The surface this binder covers is a short helix and the loops around it, a patch that mixes tyrosines and small nonpolar side chains with charged and polar ones. It belongs to a thioredoxin-like fold domain-containing protein from Sharpea, and the binder is a nanobody of 115 residues.

Target sequence: MKKITWFYMNGCPYCRNGEKAFDEILKEHPEYKAIPISKVDERKEVAFANAHDYYYVPTLYLDEEKAYECSPQDHFDDIKQHFEEVLKKAFE

Starting nanobody: QLQLVESGGGLVQAGGSMRLSCAASRNIINYLMGWHRQAPGKQRELVAKIFGEYPNYADSVKGRFTISRDNTKNTVYLQMNSLKVEDTAVYYCAARDYGTTDAYWGQGTQVTVSS

In silico complex, binder last:
């Protein structure tokens, strides 16, 4: 399984949608609980976050490669679809 | 409400240098400041970003471009050296507020690199 690094910040509505989407996906796919996930608060881990090539949150990396970066146009269903795609890839 | 105004773009020969400026309407100390660019027919891409003292760059510009900020002038700069024709694009200044999810964008400045 690949490792997911999940960049987020508190107070971000898109990040809240990411959390909700993640919870829904885990109910639908309990086996995804085995995926190693590191959640990174970009305000607390500033140097680490800023060394990564992204601008918007939430952003998901699969190992060292960016797999999904949220767009300001992404609604809940868009975020959930992308989160599920990344989780599936990490699990395979 | 943050307003951003880019300046300094124009025509330059390959191998040349250019400095872009982004003037903000208020204090930018708590913003993630970024430069993005969009070439014709391509997606907008992040070129450089800076928060506090931590800059980061796209691989295509590392060693050639330098992002900096002057918080006393509420201004962010992009020093572009060793310019290539593929650097031709509209360059946008962006500011992301760590208290919200929205980014503020400037209107863009054209950079054209001729061979």

Every complex here is a computed model, and every binding outcome is a prediction drawn from it, with nothing measured. Residues are numbered sequentially along each chain, not by an antibody scheme. Each mutant is compared with the reference, the best design so far, which at first is the starting nanobody.

## Mutant 1: T101G

Can you tell me whether T101G compromises binding?

Prediction: No, binding is about the same. The mutation removes a small polar side chain from CDR3. Neither version settles into a reliable position on the target, so there are no contacts to interpret, and the reference stays.

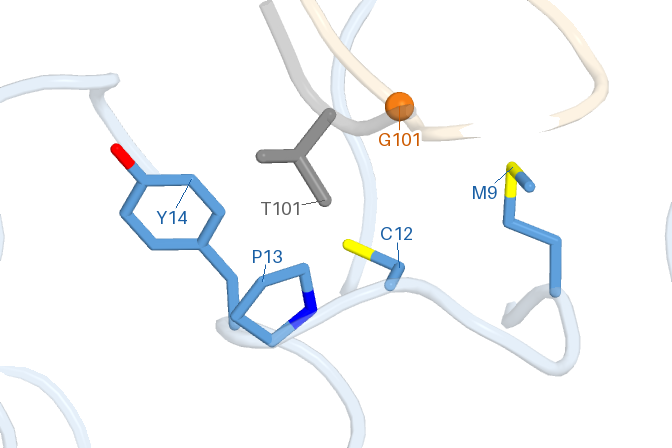
T101G near target M9, C12, P13 and Y14, with the old side chain in gray, the new one in orange and target residues in blue. Dashes in these pictures mark polar contacts in a single prediction; a bond that most other predictions lack is treated as absent in the text.

## Mutant 2: K49N

Does K49N strengthen or weaken the complex?

Prediction: It weakens it. A long, positively charged side chain in CDR2 becomes a short, neutral amide. Reach or charge may matter, but with both placements uncertain we cannot say which. The binder keeps K49.

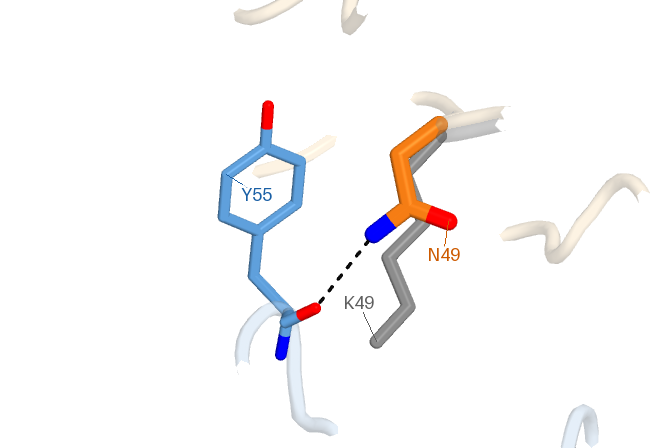
K49N near target Y55, with the old binder laid onto the new pose.

## Mutant 3: T101E

What happens to affinity when T101E is introduced?

Prediction: Affinity falls, and threonine stays. Since glycine is tolerated at this CDR3 position, glutamate's added size or charge is a likelier cause than the loss of threonine. No dependable contacts are available to check that inference.

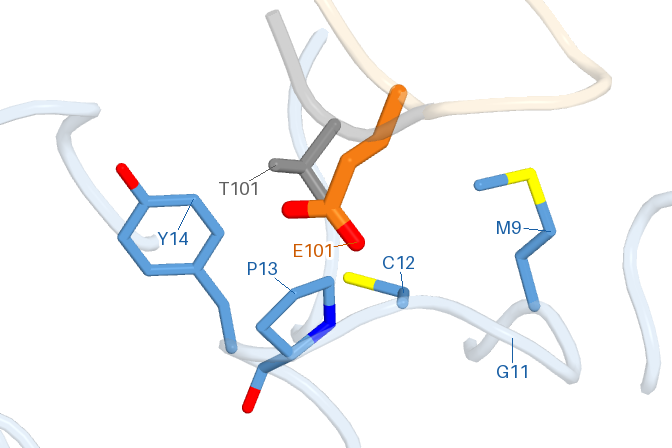
T101E with target M9, G11, C12, P13 and Y14.

## Mutant 4: Y98T

Suppose we introduce Y98T: what happens to binding?

Prediction: Binding stays roughly put, and so does the reference. Trading a large aromatic ring in CDR3 for a small side chain makes little difference, which suggests the ring adds little here. Both complexes remain poorly defined.

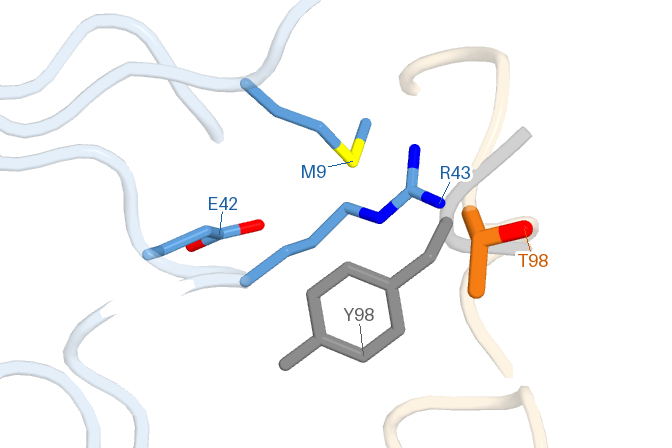
Y98T with target M9, E42 and R43.

## Mutant 5: R96E

Would you say R96E compromises binding?

Prediction: Yes, binding is compromised, so R96 stays. The mutation turns a positive charge in CDR3 negative. The target may prefer a positive group here, though neither model is firm enough to identify a partner.

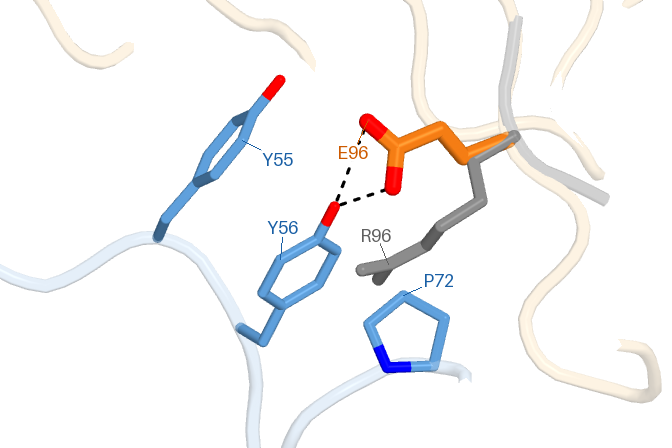
R96E near target Y55, Y56 and P72, with the old binder laid onto the new pose.

## Mutant 6: N56Y

Is the complex stronger or weaker with N56Y?

Prediction: Stronger, and this mutant becomes the reference. With asparagine at this CDR2 position, the binder's placement is uncertain. With tyrosine it is well defined, and the ring lies against target N50, A51, H52 and D53. A broad ring plausibly covers this stretch, where helix gives way to loop, better than a short amide can.

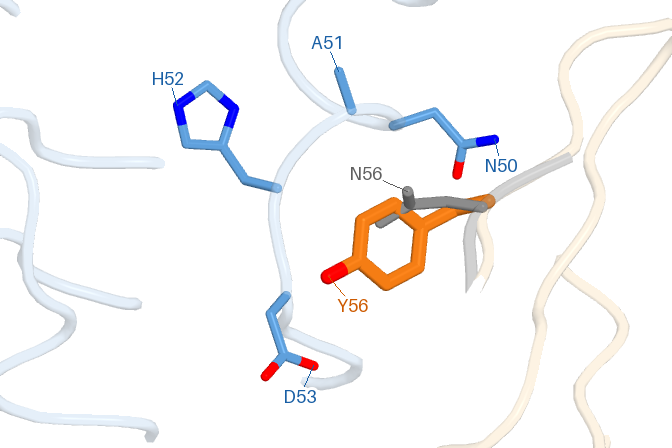
N56Y with target N50, A51, H52 and D53.

## Mutant 7: R96S

How does affinity respond to R96S?

Prediction: Affinity falls sharply. In the reference, R96 of CDR3 forms a salt bridge with target E42, rests against target Y55 and shares hydrogen bonds with it that involve both backbones. With serine, the binder loses its defined placement. Serine and glutamate both lack arginine's positive charge and reach, which probably explains why both fare worse. R96 is kept.

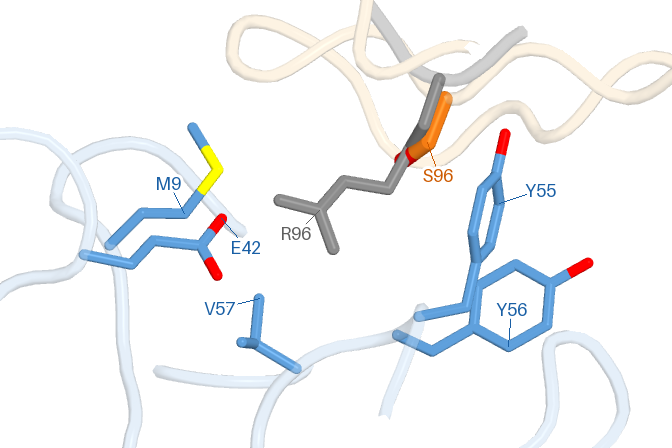
R96S with target M9, E42, Y55, Y56 and V57.

## Mutant 8: Y98M

Say we make Y98M: where does binding go?

Prediction: Binding increases greatly, and the reference now carries N56Y + Y98M. The CDR3 tyrosine lies against target M9, E42 and R43. Methionine keeps the packing on E42 and R43, along with the hydrogen bond from its backbone to R43, but leaves M9. Elsewhere, binder Y54 and Y56 stop packing against target N50. These losses do not explain the gain; perhaps a slimmer, flexible side chain fits with less strain.

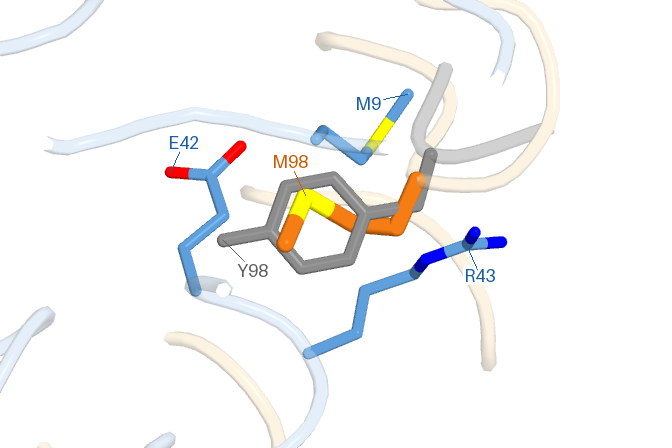
Y98M with target M9, E42 and R43.

## Mutant 9: A94F

Tell me, does A94F compromise binding?

Prediction: Yes, severely. A94 in CDR3 sits against target Y55 and hydrogen-bonds to it through the binder's backbone. With phenylalanine, no reliable complex forms in the model. A space that suits a methyl group probably cannot take a ring, and alanine stays.

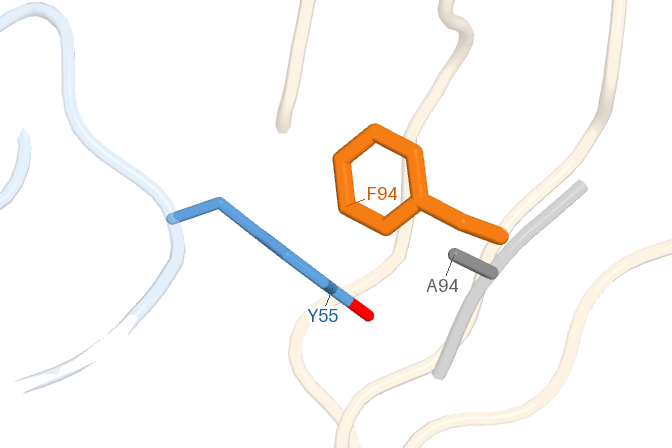
A94F with target Y55.

## Mutant 10: A95V

Does A95V tighten or loosen the complex?

Prediction: It loosens it greatly, so A95 stays. Valine preserves this CDR3 position's backbone hydrogen bond to target Y55, but the neighbouring binder R96 loses its own. The branched side chain may nudge the loop out of register, a reminder to look beyond the mutated residue.

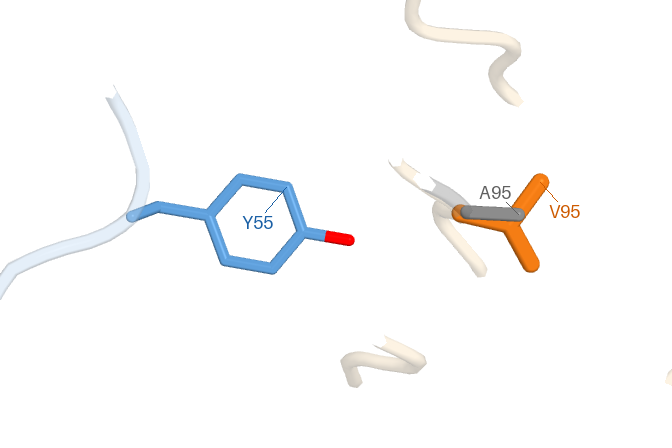
A95V with target Y55.

## Mutant 11: Y56S

What becomes of affinity when the binder takes Y56S?

Prediction: Affinity drops steeply, and the tyrosine is retained. Its packing against target A51, H52 and D53 gives way to a hydrogen bond from serine to the backbone of target N50. Binder L46 also gains contact with target Y55, and binder Y54 with target N50. These additions apparently cannot replace the surface that the CDR2 ring covers.

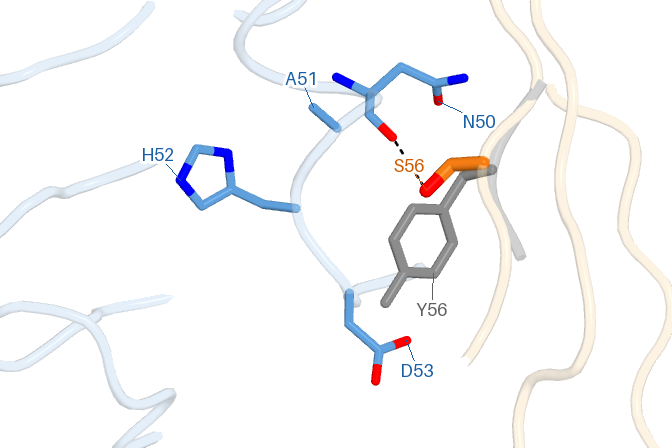
Y56S with target N50, A51, H52 and D53.

## Mutant 12: M98Q

If we introduce M98Q, what happens to binding?

Prediction: Binding decreases greatly, so M98 stays. Glutamine keeps the backbone hydrogen bond to target R43 but loses methionine's packing on E42 and R43, while binder Y54 picks up target N50. The two side chains are similar in length, so polarity is the likely problem: an amide is costly to shield from water unless it finds a partner.

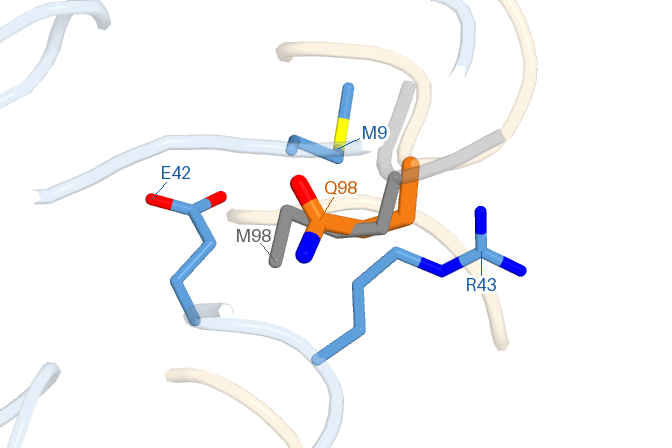
M98Q with target M9, E42 and R43.

## Mutant 13: G34M

Do you expect G34M to compromise binding?

Prediction: Yes, and badly. G34 in CDR1 only grazes target Y55, yet methionine here leaves the binder without a settled position. Glycine's contribution may be the room it leaves for that tyrosine, and it remains in the reference.

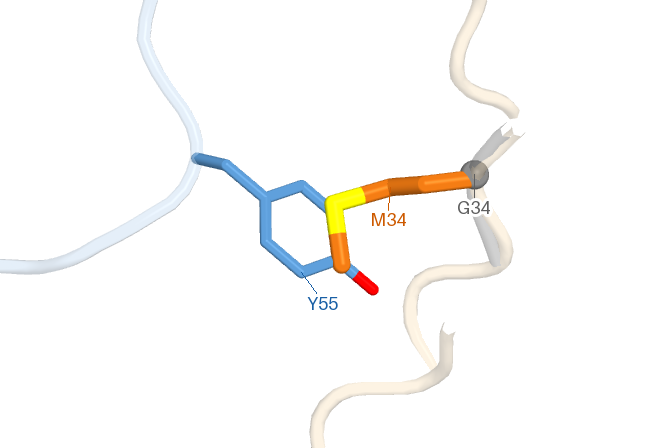
G34M near target Y55, with the mutant laid onto the earlier design's pose.

## Mutant 14: M98L

Does M98L strengthen or weaken the hold on the target?

Prediction: It does neither to any clear degree, and M98 stays. Leucine retains the backbone hydrogen bond to target R43 and gives up the packing on E42 and R43, while binder F51 gains contact with target R43 and N50. Glutamine loses the same packing and fares far worse, so that loss alone cannot decide the outcome. Leucine's nonpolar character, or help from F51, may make the difference.

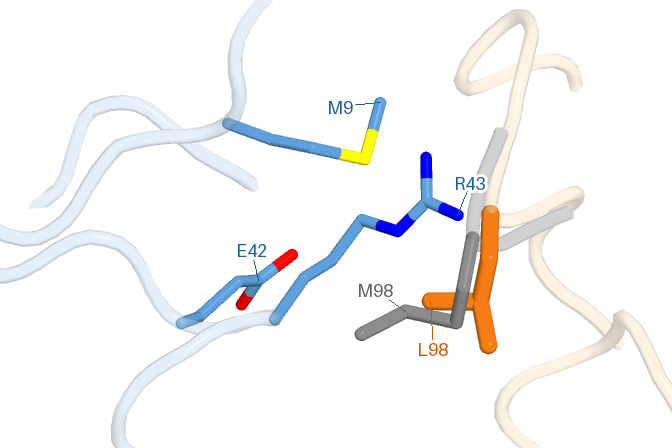
M98L with target M9, E42 and R43.

## Mutant 15: T100F

What does T100F do to affinity?

Prediction: Affinity falls a long way, and T100 is kept. This CDR3 threonine just brushes target M9 and G11, and phenylalanine finds no lasting contact. Binder T101 shifts from target M9 to Y14, binder A95 loses its backbone hydrogen bond to target Y55, and binder W105 loses its hydrogen bond to target Y56. The bulky ring seems to disturb the wider loop.

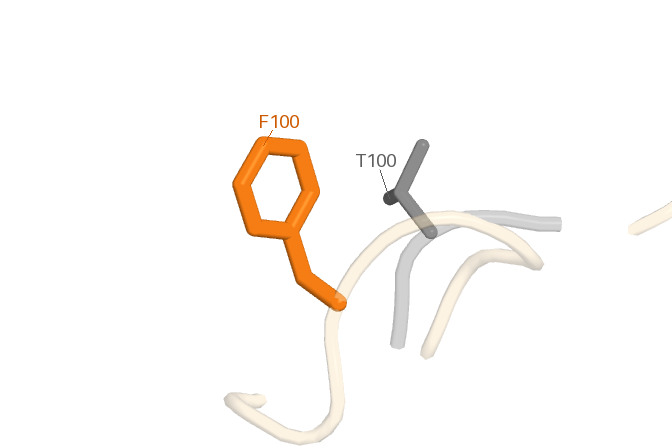
T100F, with no target residue near enough to be drawn.

## Mutant 16: G52L

Imagine introducing G52L: what happens to binding?

Prediction: Binding increases, and this mutant becomes the reference. Glycine at this CDR2 position makes no consistent contact, while leucine lightly touches target V46. So faint a contact hardly explains the gain by itself. Replacing a flexible glycine may also steady the loop.

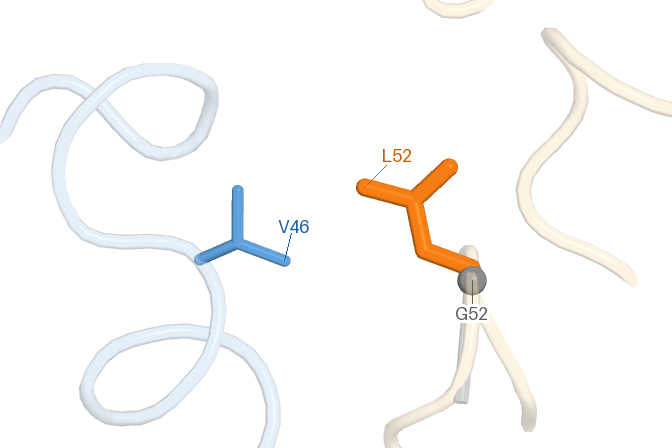
G52L with target V46.

## What the target wants

The best design overall carries G52L + N56Y + Y98M. It is predicted to bind far better than the starting nanobody, and its interface is modelled with confidence.

Final nanobody: QLQLVESGGGLVQAGGSMRLSCAASRNIINYLMGWHRQAPGKQRELVAKIFLEYPYYADSVKGRFTISRDNTKNTVYLQMNSLKVEDTAVYYCAARDMGTTDAYWGQGTQVTVSS

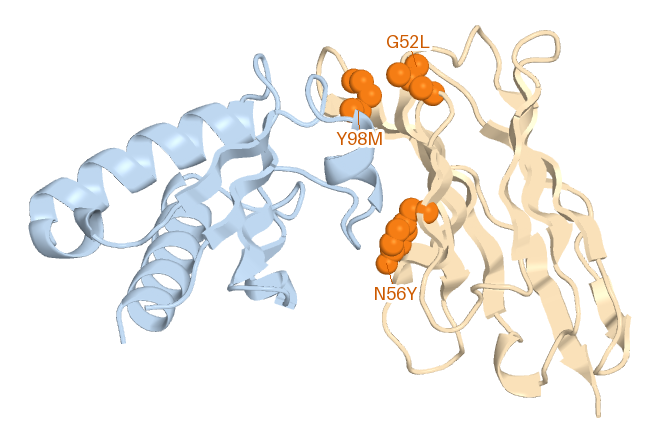
The whole final complex, with the target in pale blue, the binder in pale orange and the side chains that differ from the start as orange spheres.

The modelled interface centres on target Y55. Binder L32, H36, A94 and R96 pack against it, and the backbones of L32, A94, A95 and R96 hydrogen-bond to it. The predictions favor small residues around this tyrosine, with glycine at binder position 34 and alanine at 94 and 95, and an arginine at 96 that reaches target E42.

In CDR2, they favor tyrosine at 56 to cover target A51, H52 and D53, and leucine over glycine at 52. They also favor lysine at 49, which in the final model lies against target N50 and hydrogen-bonds to the backbones of target H52 and Y54. In CDR3, position 98 does best with a medium-sized nonpolar side chain, either methionine or leucine.

The predictions argue against added bulk at binder positions 34, 94, 95 and 100, small polar residues at 49 and 56, glutamine or tyrosine at 98, glutamate at 101, and giving up the arginine at 96.